User: Which surface does this minibinder cover on its target, a tetratricopeptide repeat-containing protein from Bradyrhizobium yuanmingense?

Target: MLSPRDPFNYNAMLGLALAYHNAGKHADAAEWADKAVRAFPPFFFVGLGQAILCYVGAGRMDDARRLMTECLRQAPQWSRSTAVPPPWVSSPQLGAELMEAFVKAGLPD

Starting binder: SDELKADAFRGTLYLMQWSIIFIKDDLELLKAAYDFLKRILAMIPDDRPDIKELAKKIIKRVEDLIKEQEAKEAQ

Predicted starting complex, target first:
């Protein structure tokens, strides 16, 4: 059971969002992404990537593009040709899905 | 829902792997990440050693980062 004041509560919400996304339950995945974005700590942006994937899967493209814009504001050198930090590529299939979603949401070349 | 739980644990751990890169110089956040990961490890079902091992790997990396940051701040 996670503490209400844990700065990583958003992380567990995104884990659940990803699980619903993988199950094809895109409305549920987007709902958990909404909760995670509301809980997102202001000191880093890294969790937004999984939220973008869930929004794209649900067809919520305005939300996906809004989050991509924020990611690029904080990390303007991020692009398709720049290595994304590798922890989420420990599953090649997930890494490929994330990249496709990022490109749809506006990740530059 | 056992598969949903397993996927949720994996997704949480994948994101944490990425997150620690961005907090590696913040000792307070590293300690909070350690505590969070220990709680996650305790929740992972015993019949999923693959997910337990992922959690342990990330915990070890956070421990190493904590030691590194503590050494820097002792200077």
């Amino acid at each position: 059971m996670l503490s209400p004041r844990d700065p990583f509560n958003y992380n567990a919400m995104l884990g659940l969002a990803l699980a619903y996304h993988n199950a094809g339950k895109h409305a549920d995945a987007a709902e958990w992404a909404d909760k995670a974005v509301r809980a997102f700590p202001p000191f880093f942006f890294v969790g937004l990537g999984q939220a973008i994937l869930c929004y794209v899967g649900a067809g919520r493209m305005d939300d996906a593009r809004r989050l991509m814009t924020e990611c690029l504001r904080q990390a303007p050198q991020w692009s398709r040709s720049t290595a994304v930090p590798p922890p989420w590529v420990s599953s090649p299939q997930l890494g490929a899905e994330l990249m496709e979603a990022f490109v749809k949401a506006g990740l530059p070349d | 829902s056992d598969e949903l739980k397993a996927d949720a644990f994996r997704g949480t751990l994948y994101l944490m792997q990425w997150s620690i890169i961005f907090i590696k110089d913040d000792l307070e956040l590293l300690k909070a990440a350690y505590d969070f990961l220990k709680r996650i490890l305790a929740m992972i079902p015993d019949d999923r050693p693959d997910i337990k091992e992922l959690a342990k790997k990330i915990i070890k990396r956070v421990e190493d980062l904590i030691k590194e940051q503590e050494a820097k701040e002792a200077q």

Expert: It covers a largely nonpolar patch formed by the target's helical stretch from Phe8 to Tyr20 and by loops carrying Leu2, Asp6, Val46, Pro87 and Trp88. The binder's first helix makes most of the contact, while its second lies over the target's Phe8. All structures and outcomes here are computed, so each verdict reflects a modelled interface rather than an experiment. Each candidate is compared with the reference, the best design so far.

User: What does S19N+F36E do?

Expert: It is predicted to diminish binding. In the reference, binder Ser19 hydrogen-bonds to target Tyr10, and binder Phe36 rests against target Leu2, Phe8 and Asn11. The candidate has no reliable placement, so its contacts are unknown. A charged glutamate may suit that greasy spot poorly, but the two changes cannot be judged separately.

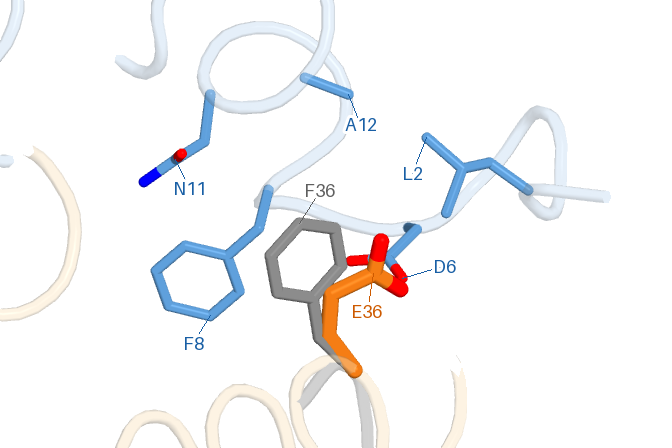
F36E overlaid on the reference pose near target Leu2, Phe8 and Asn11, with the old side chain gray, the new one orange and target residues blue. Throughout, dashed lines are the polar contacts of just the one model drawn; the discussion ignores those that don't recur across predictions.

User: How about Y14E+F36I?

Expert: This underperforms badly in silico. Binder Tyr14 lies against target Ser91 and Leu94, and the candidate loses both that ring and Phe36. Its docking is uncertain, though reduced nonpolar coverage at both sites is a plausible cause.

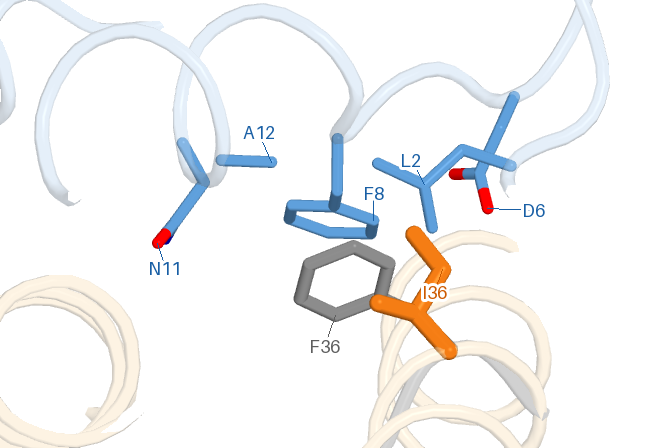
F36I overlaid on the reference pose beside target Leu2, Phe8 and Asn11.

User: And D7T+A8K+I23E+L29F?

Expert: Predicted binding is greatly diminished. Binder Asp7 and Ala8 meet target Ala19 and Leu16 respectively, while binder Ile23 contacts target Phe8 and binder Leu29 grazes it. The new charges at 8 and 23 could be costly beside nonpolar partners, but without a trustworthy pose no single change can be blamed.

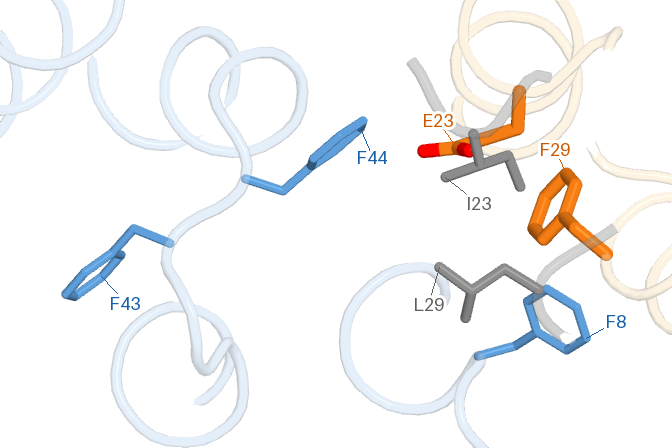
I23E and L29F with target Phe8, Phe43 and Phe44.

User: What happens with D7E alone?

Expert: It underperforms in silico. Glutamate keeps the charge of binder Asp7, which sits against target Ala19, and extends it by one carbon. The modelled complex becomes uncertain, and the old contact does not explain why.

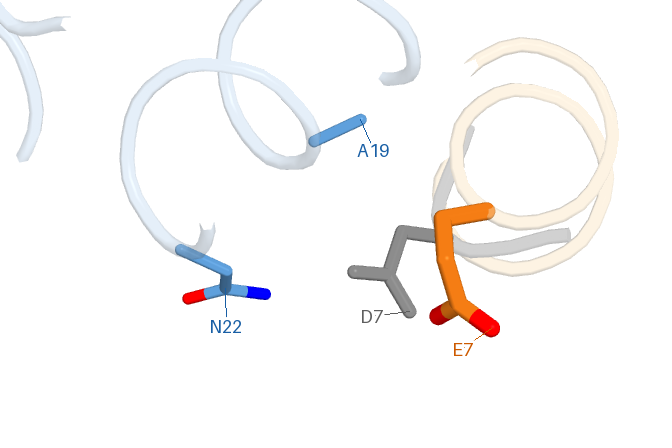
D7E near target Ala19 and Asn22.

User: Where does Q17E+I21T+F22Q+F36W land?

Expert: It is predicted to diminish binding sharply. Binder Gln17 skims target Pro87 and Ser90, binder Ile21 meets Pro87, and binder Phe22 covers target Val46. All three become more polar, while position 36 gains bulk. Weaker nonpolar packing on the target's loops may contribute, although no dependable pose shows it.

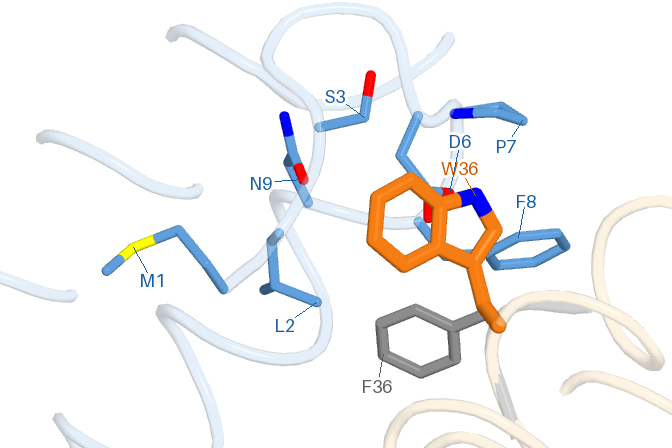
F36W overlaid on the reference pose near target Leu2, Asp6, Pro7 and Phe8.

User: What about A32E?

Expert: The candidate underperforms in silico. Binder Ala32, on the second helix, only brushes target Pro7 and Phe8. The glutamate's position is unresolved, but its negative charge might be unwelcome so near target Asp6.

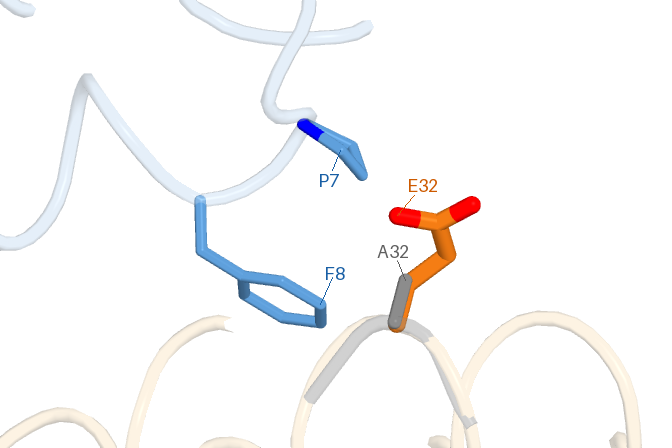
A32E beside target Pro7 and Phe8.

User: How does A8L+L15M+A32V+R39N fare?

Expert: It underperforms by a wide margin in silico. Binder Leu15 sits against target Asn11, Leu14 and Gly47, and binder Arg39 forms a salt bridge with target Asp6. Neutral asparagine cannot keep that charge pair, and the alanines at 8 and 32 both grow. With the binder's placement in doubt, any of these could matter.

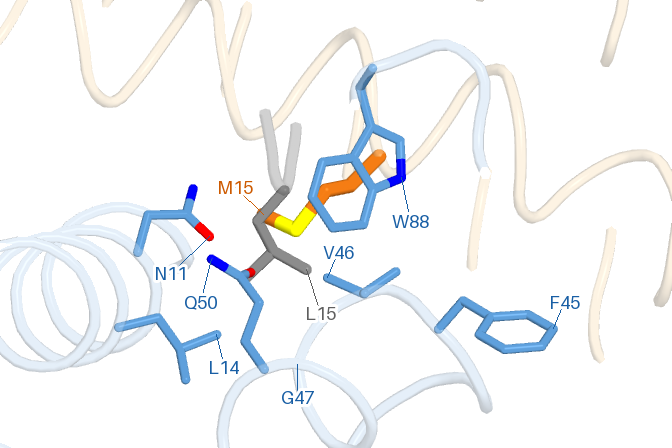
L15M among target Asn11, Leu14, Gly47 and Trp88.

User: And Y14F+F36L?

Expert: The pair is predicted to diminish binding substantially. Binder position 14 loses its hydroxyl near target Ser91, and position 36 loses its ring beside target Phe8. No clear pose emerges. Both replacements are hydrophobic, which suggests that greasiness alone is not enough.

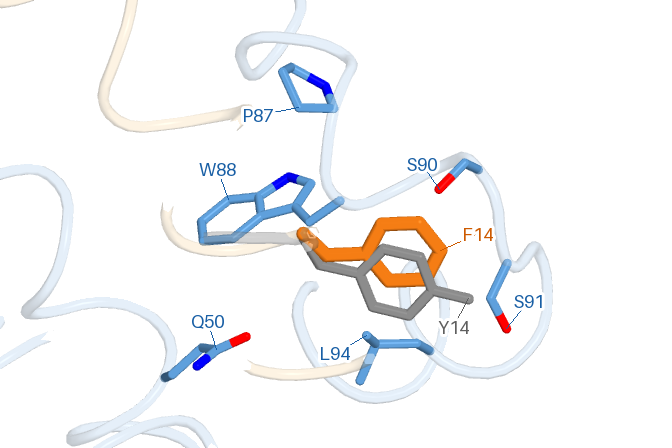
Y14F overlaid on the reference pose near target Trp88, Ser91 and Leu94.

User: What comes of D7N+F36Y?

Expert: It underperforms in silico. The binder gives up a charge beside target Ala19 and adds a hydroxyl to the ring facing target Leu2, Phe8 and Asn11. That hydroxyl may be hard to accommodate, but the arrangement is uncertain and neither change is isolated.

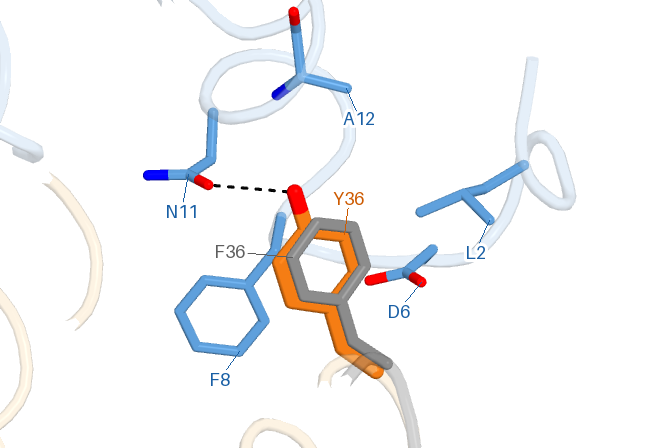
F36Y beside target Leu2, Phe8 and Asn11.

User: What is the result for L15I+F36V?

Expert: Binding is predicted to be much diminished. Binder Leu15, against target Leu14, and Phe36, against target Phe8, both give way to side chains that branch close to the backbone. These favor helices less and may reach the target less well, an inference with no firm pose to check it.

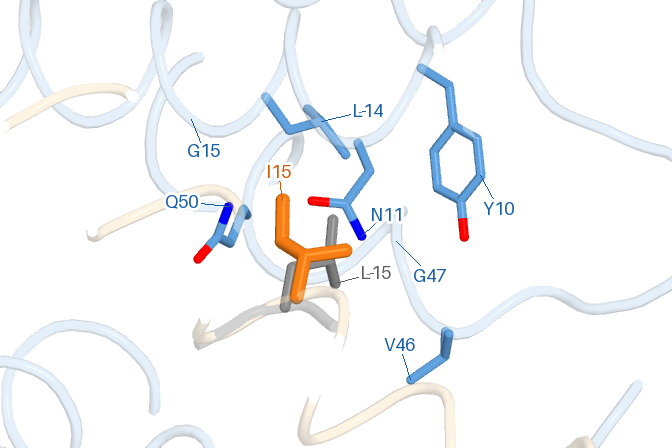
L15I overlaid on the reference pose near target Asn11, Leu14 and Gly47.

User: How does L15Y compare?

Expert: It underperforms the reference in silico. Tyrosine brings a ring and a hydroxyl to the site where binder Leu15 meets target Asn11, Leu14 and Gly47. Burying the hydroxyl without a partner could be costly, though the prediction leaves the new contacts unsettled.

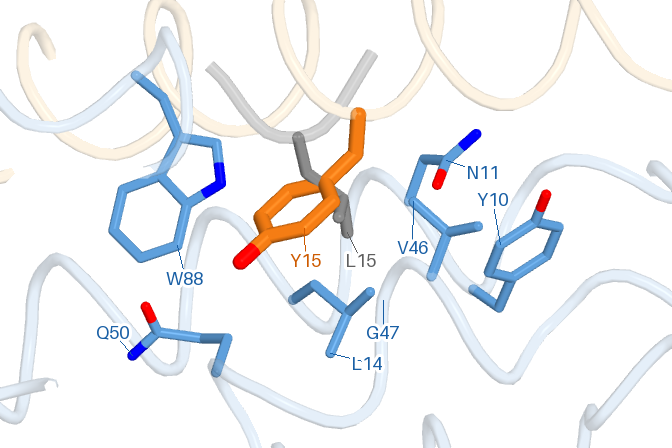
L15Y among target Asn11, Leu14, Gly47 and Trp88.

User: And Q17M?

Expert: This is predicted to diminish binding. Binder Gln17 has only glancing contact with target Pro87 and Ser90, and the methionine version cannot be placed reliably. So light a contact offers little explanation.

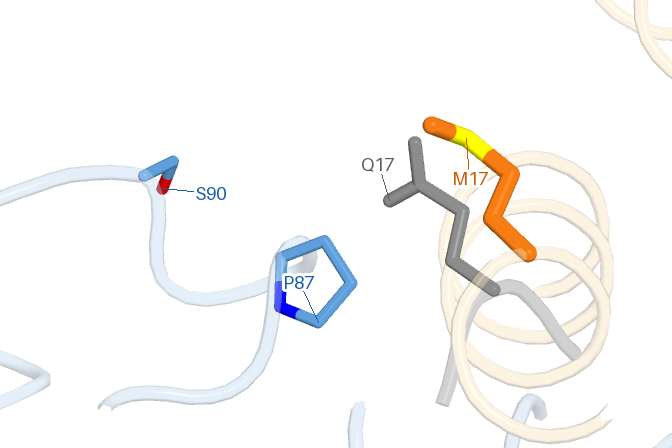
Q17M near target Pro87 and Ser90.

User: What does T12L do?

Expert: It underperforms in silico. Binder Thr12 lies against target Asn11, on the face of the target's helix. The larger leucine may crowd that approach, but the modelled docking is too uncertain to say.

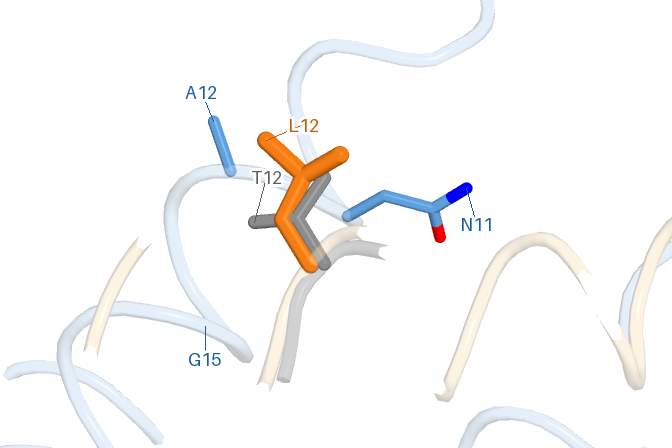
T12L beside target Asn11, Ala12 and Gly15.

User: How about G11F+S19N?

Expert: It is predicted to boost binding greatly, and it becomes the reference. Binder Gly11 only skims target Gly15, Leu18 and Gln50, whereas Phe11 settles against target Gly15, Leu18, Ala19 and Asn22. The target's glycine has no side chain, which probably leaves a hollow for the ring. Binder Asn19 keeps the hydrogen bond to target Tyr10, adds one to target Asn11 and contacts target Phe8.

Elsewhere, binder Thr12 gains a backbone hydrogen bond to target Asn11, binder Leu15 reaches target Leu18, and binder Ala32 meets target Pro7. Binder Leu4 and Ile21 lose contact with target Ala19 and Pro87 respectively. Neither change is tested alone, and S19N also appears in the weaker candidate with F36E, so the credit stays with the pair.

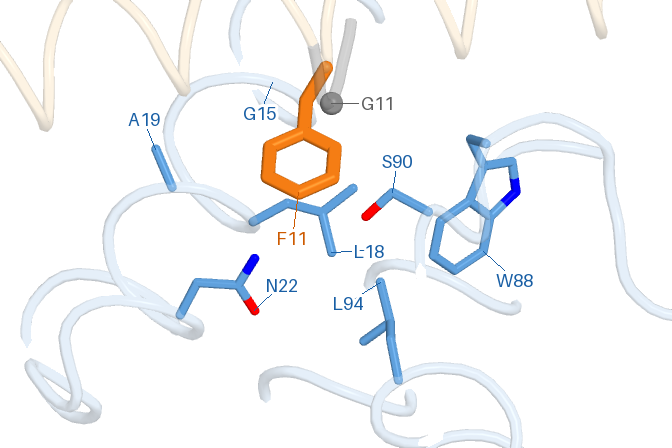
G11F with target Gly15, Leu18, Ala19 and Asn22.

User: On that reference, what does D7E+L15F+F22Y+A32R do?

Expert: It outperforms in silico, and all four changes carry forward. Binder Glu7 stays against target Ala19 and now hydrogen-bonds to target Asn22. Binder Phe15 keeps the leucine's contacts with target Leu14, Leu18, Gln50 and Trp88 and adds target Asn11 and Gly15, suggesting a fuller fit. Binder Tyr22 still covers target Val46, and binder Arg32 still meets target Pro7 and Phe8.

Binder Leu4 regains target Ala19, while binder Thr12 and Met16 pick up target Ala12 and Asn11 respectively. Binder Phe11 loses target Ala19 and Asn22, and Thr12 loses its backbone hydrogen bond. The gain belongs to the set. Since D7E alone underperforms on the starting design, it may depend on its neighbors or simply be carried by them.

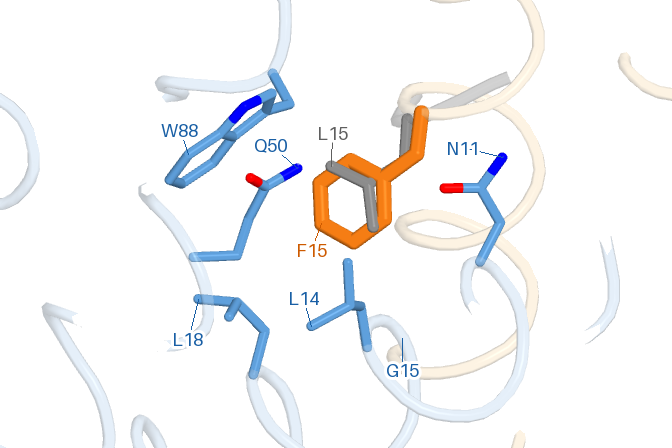
L15F among target Asn11, Leu14, Gly15, Leu18, Gln50 and Trp88.

User: And Y14L?

Expert: This is predicted to boost binding, so it joins the reference. Binder Tyr14 by this stage rests against target Trp88, and leucine keeps that contact. A compact aliphatic side chain may fit the tryptophan more comfortably, but the unchanged partner does not reveal the cause.

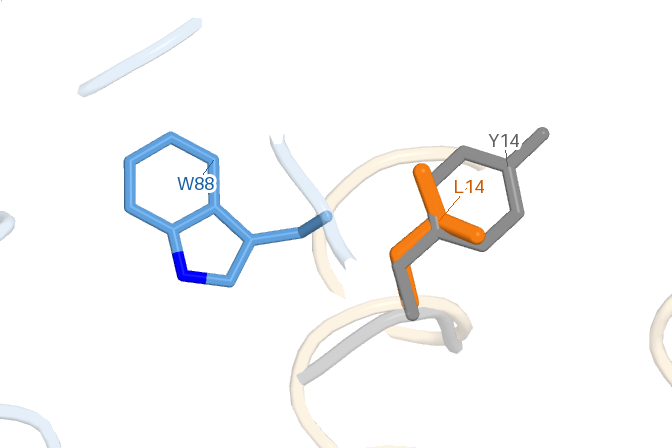
Y14L beside target Trp88.

User: Which design is best overall?

Expert: It is the one carrying D7E+G11F+Y14L+L15F+S19N+F22Y+A32R. It far outperforms the starting binder in silico, and its interface is predicted with confidence.

Final binder: SDELKAEAFRFTLLFMQWNIIYIKDDLELLKRAYDFLKRILAMIPDDRPDIKELAKKIIKRVEDLIKEQEAKEAQ

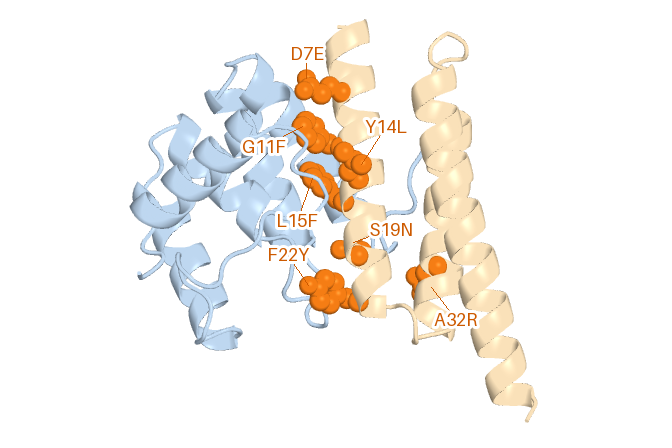
The final complex, with the target pale blue, the binder pale orange and the side chains that differ from the start as orange spheres.

User: What does this target want from a binder?

Expert: The predictions favor a nonpolar core on the binder's first helix. Phenylalanines at 11 and 15 cover target Gly15 and Leu18, and binder Leu14, Phe15 and Trp18 gather around target Trp88. Trp18 and an aromatic at 22 also cover target Val46, while binder Leu4 and Ala8 meet target Tyr20 and Leu16.

Target Phe8 is the other hub, surrounded by binder Met16, Ile23, Arg32, Ala33 and Phe36. The favored polar groups have partners, with binder Asn19 bonding to target Tyr10 and Asn11, and binder Glu7 to target Asn22. Of the retained changes, only Y14L shows a gain on its own.

The predictions favor keeping Phe36, since every candidate replacing it underperforms, though always alongside other changes. Judged on the starting design, they also argue against leucine at 12, tyrosine at 15, methionine at 17 and glutamate at 32, and more tentatively against charged or polar replacements for the hydrophobic side chains facing target Phe8 and Val46.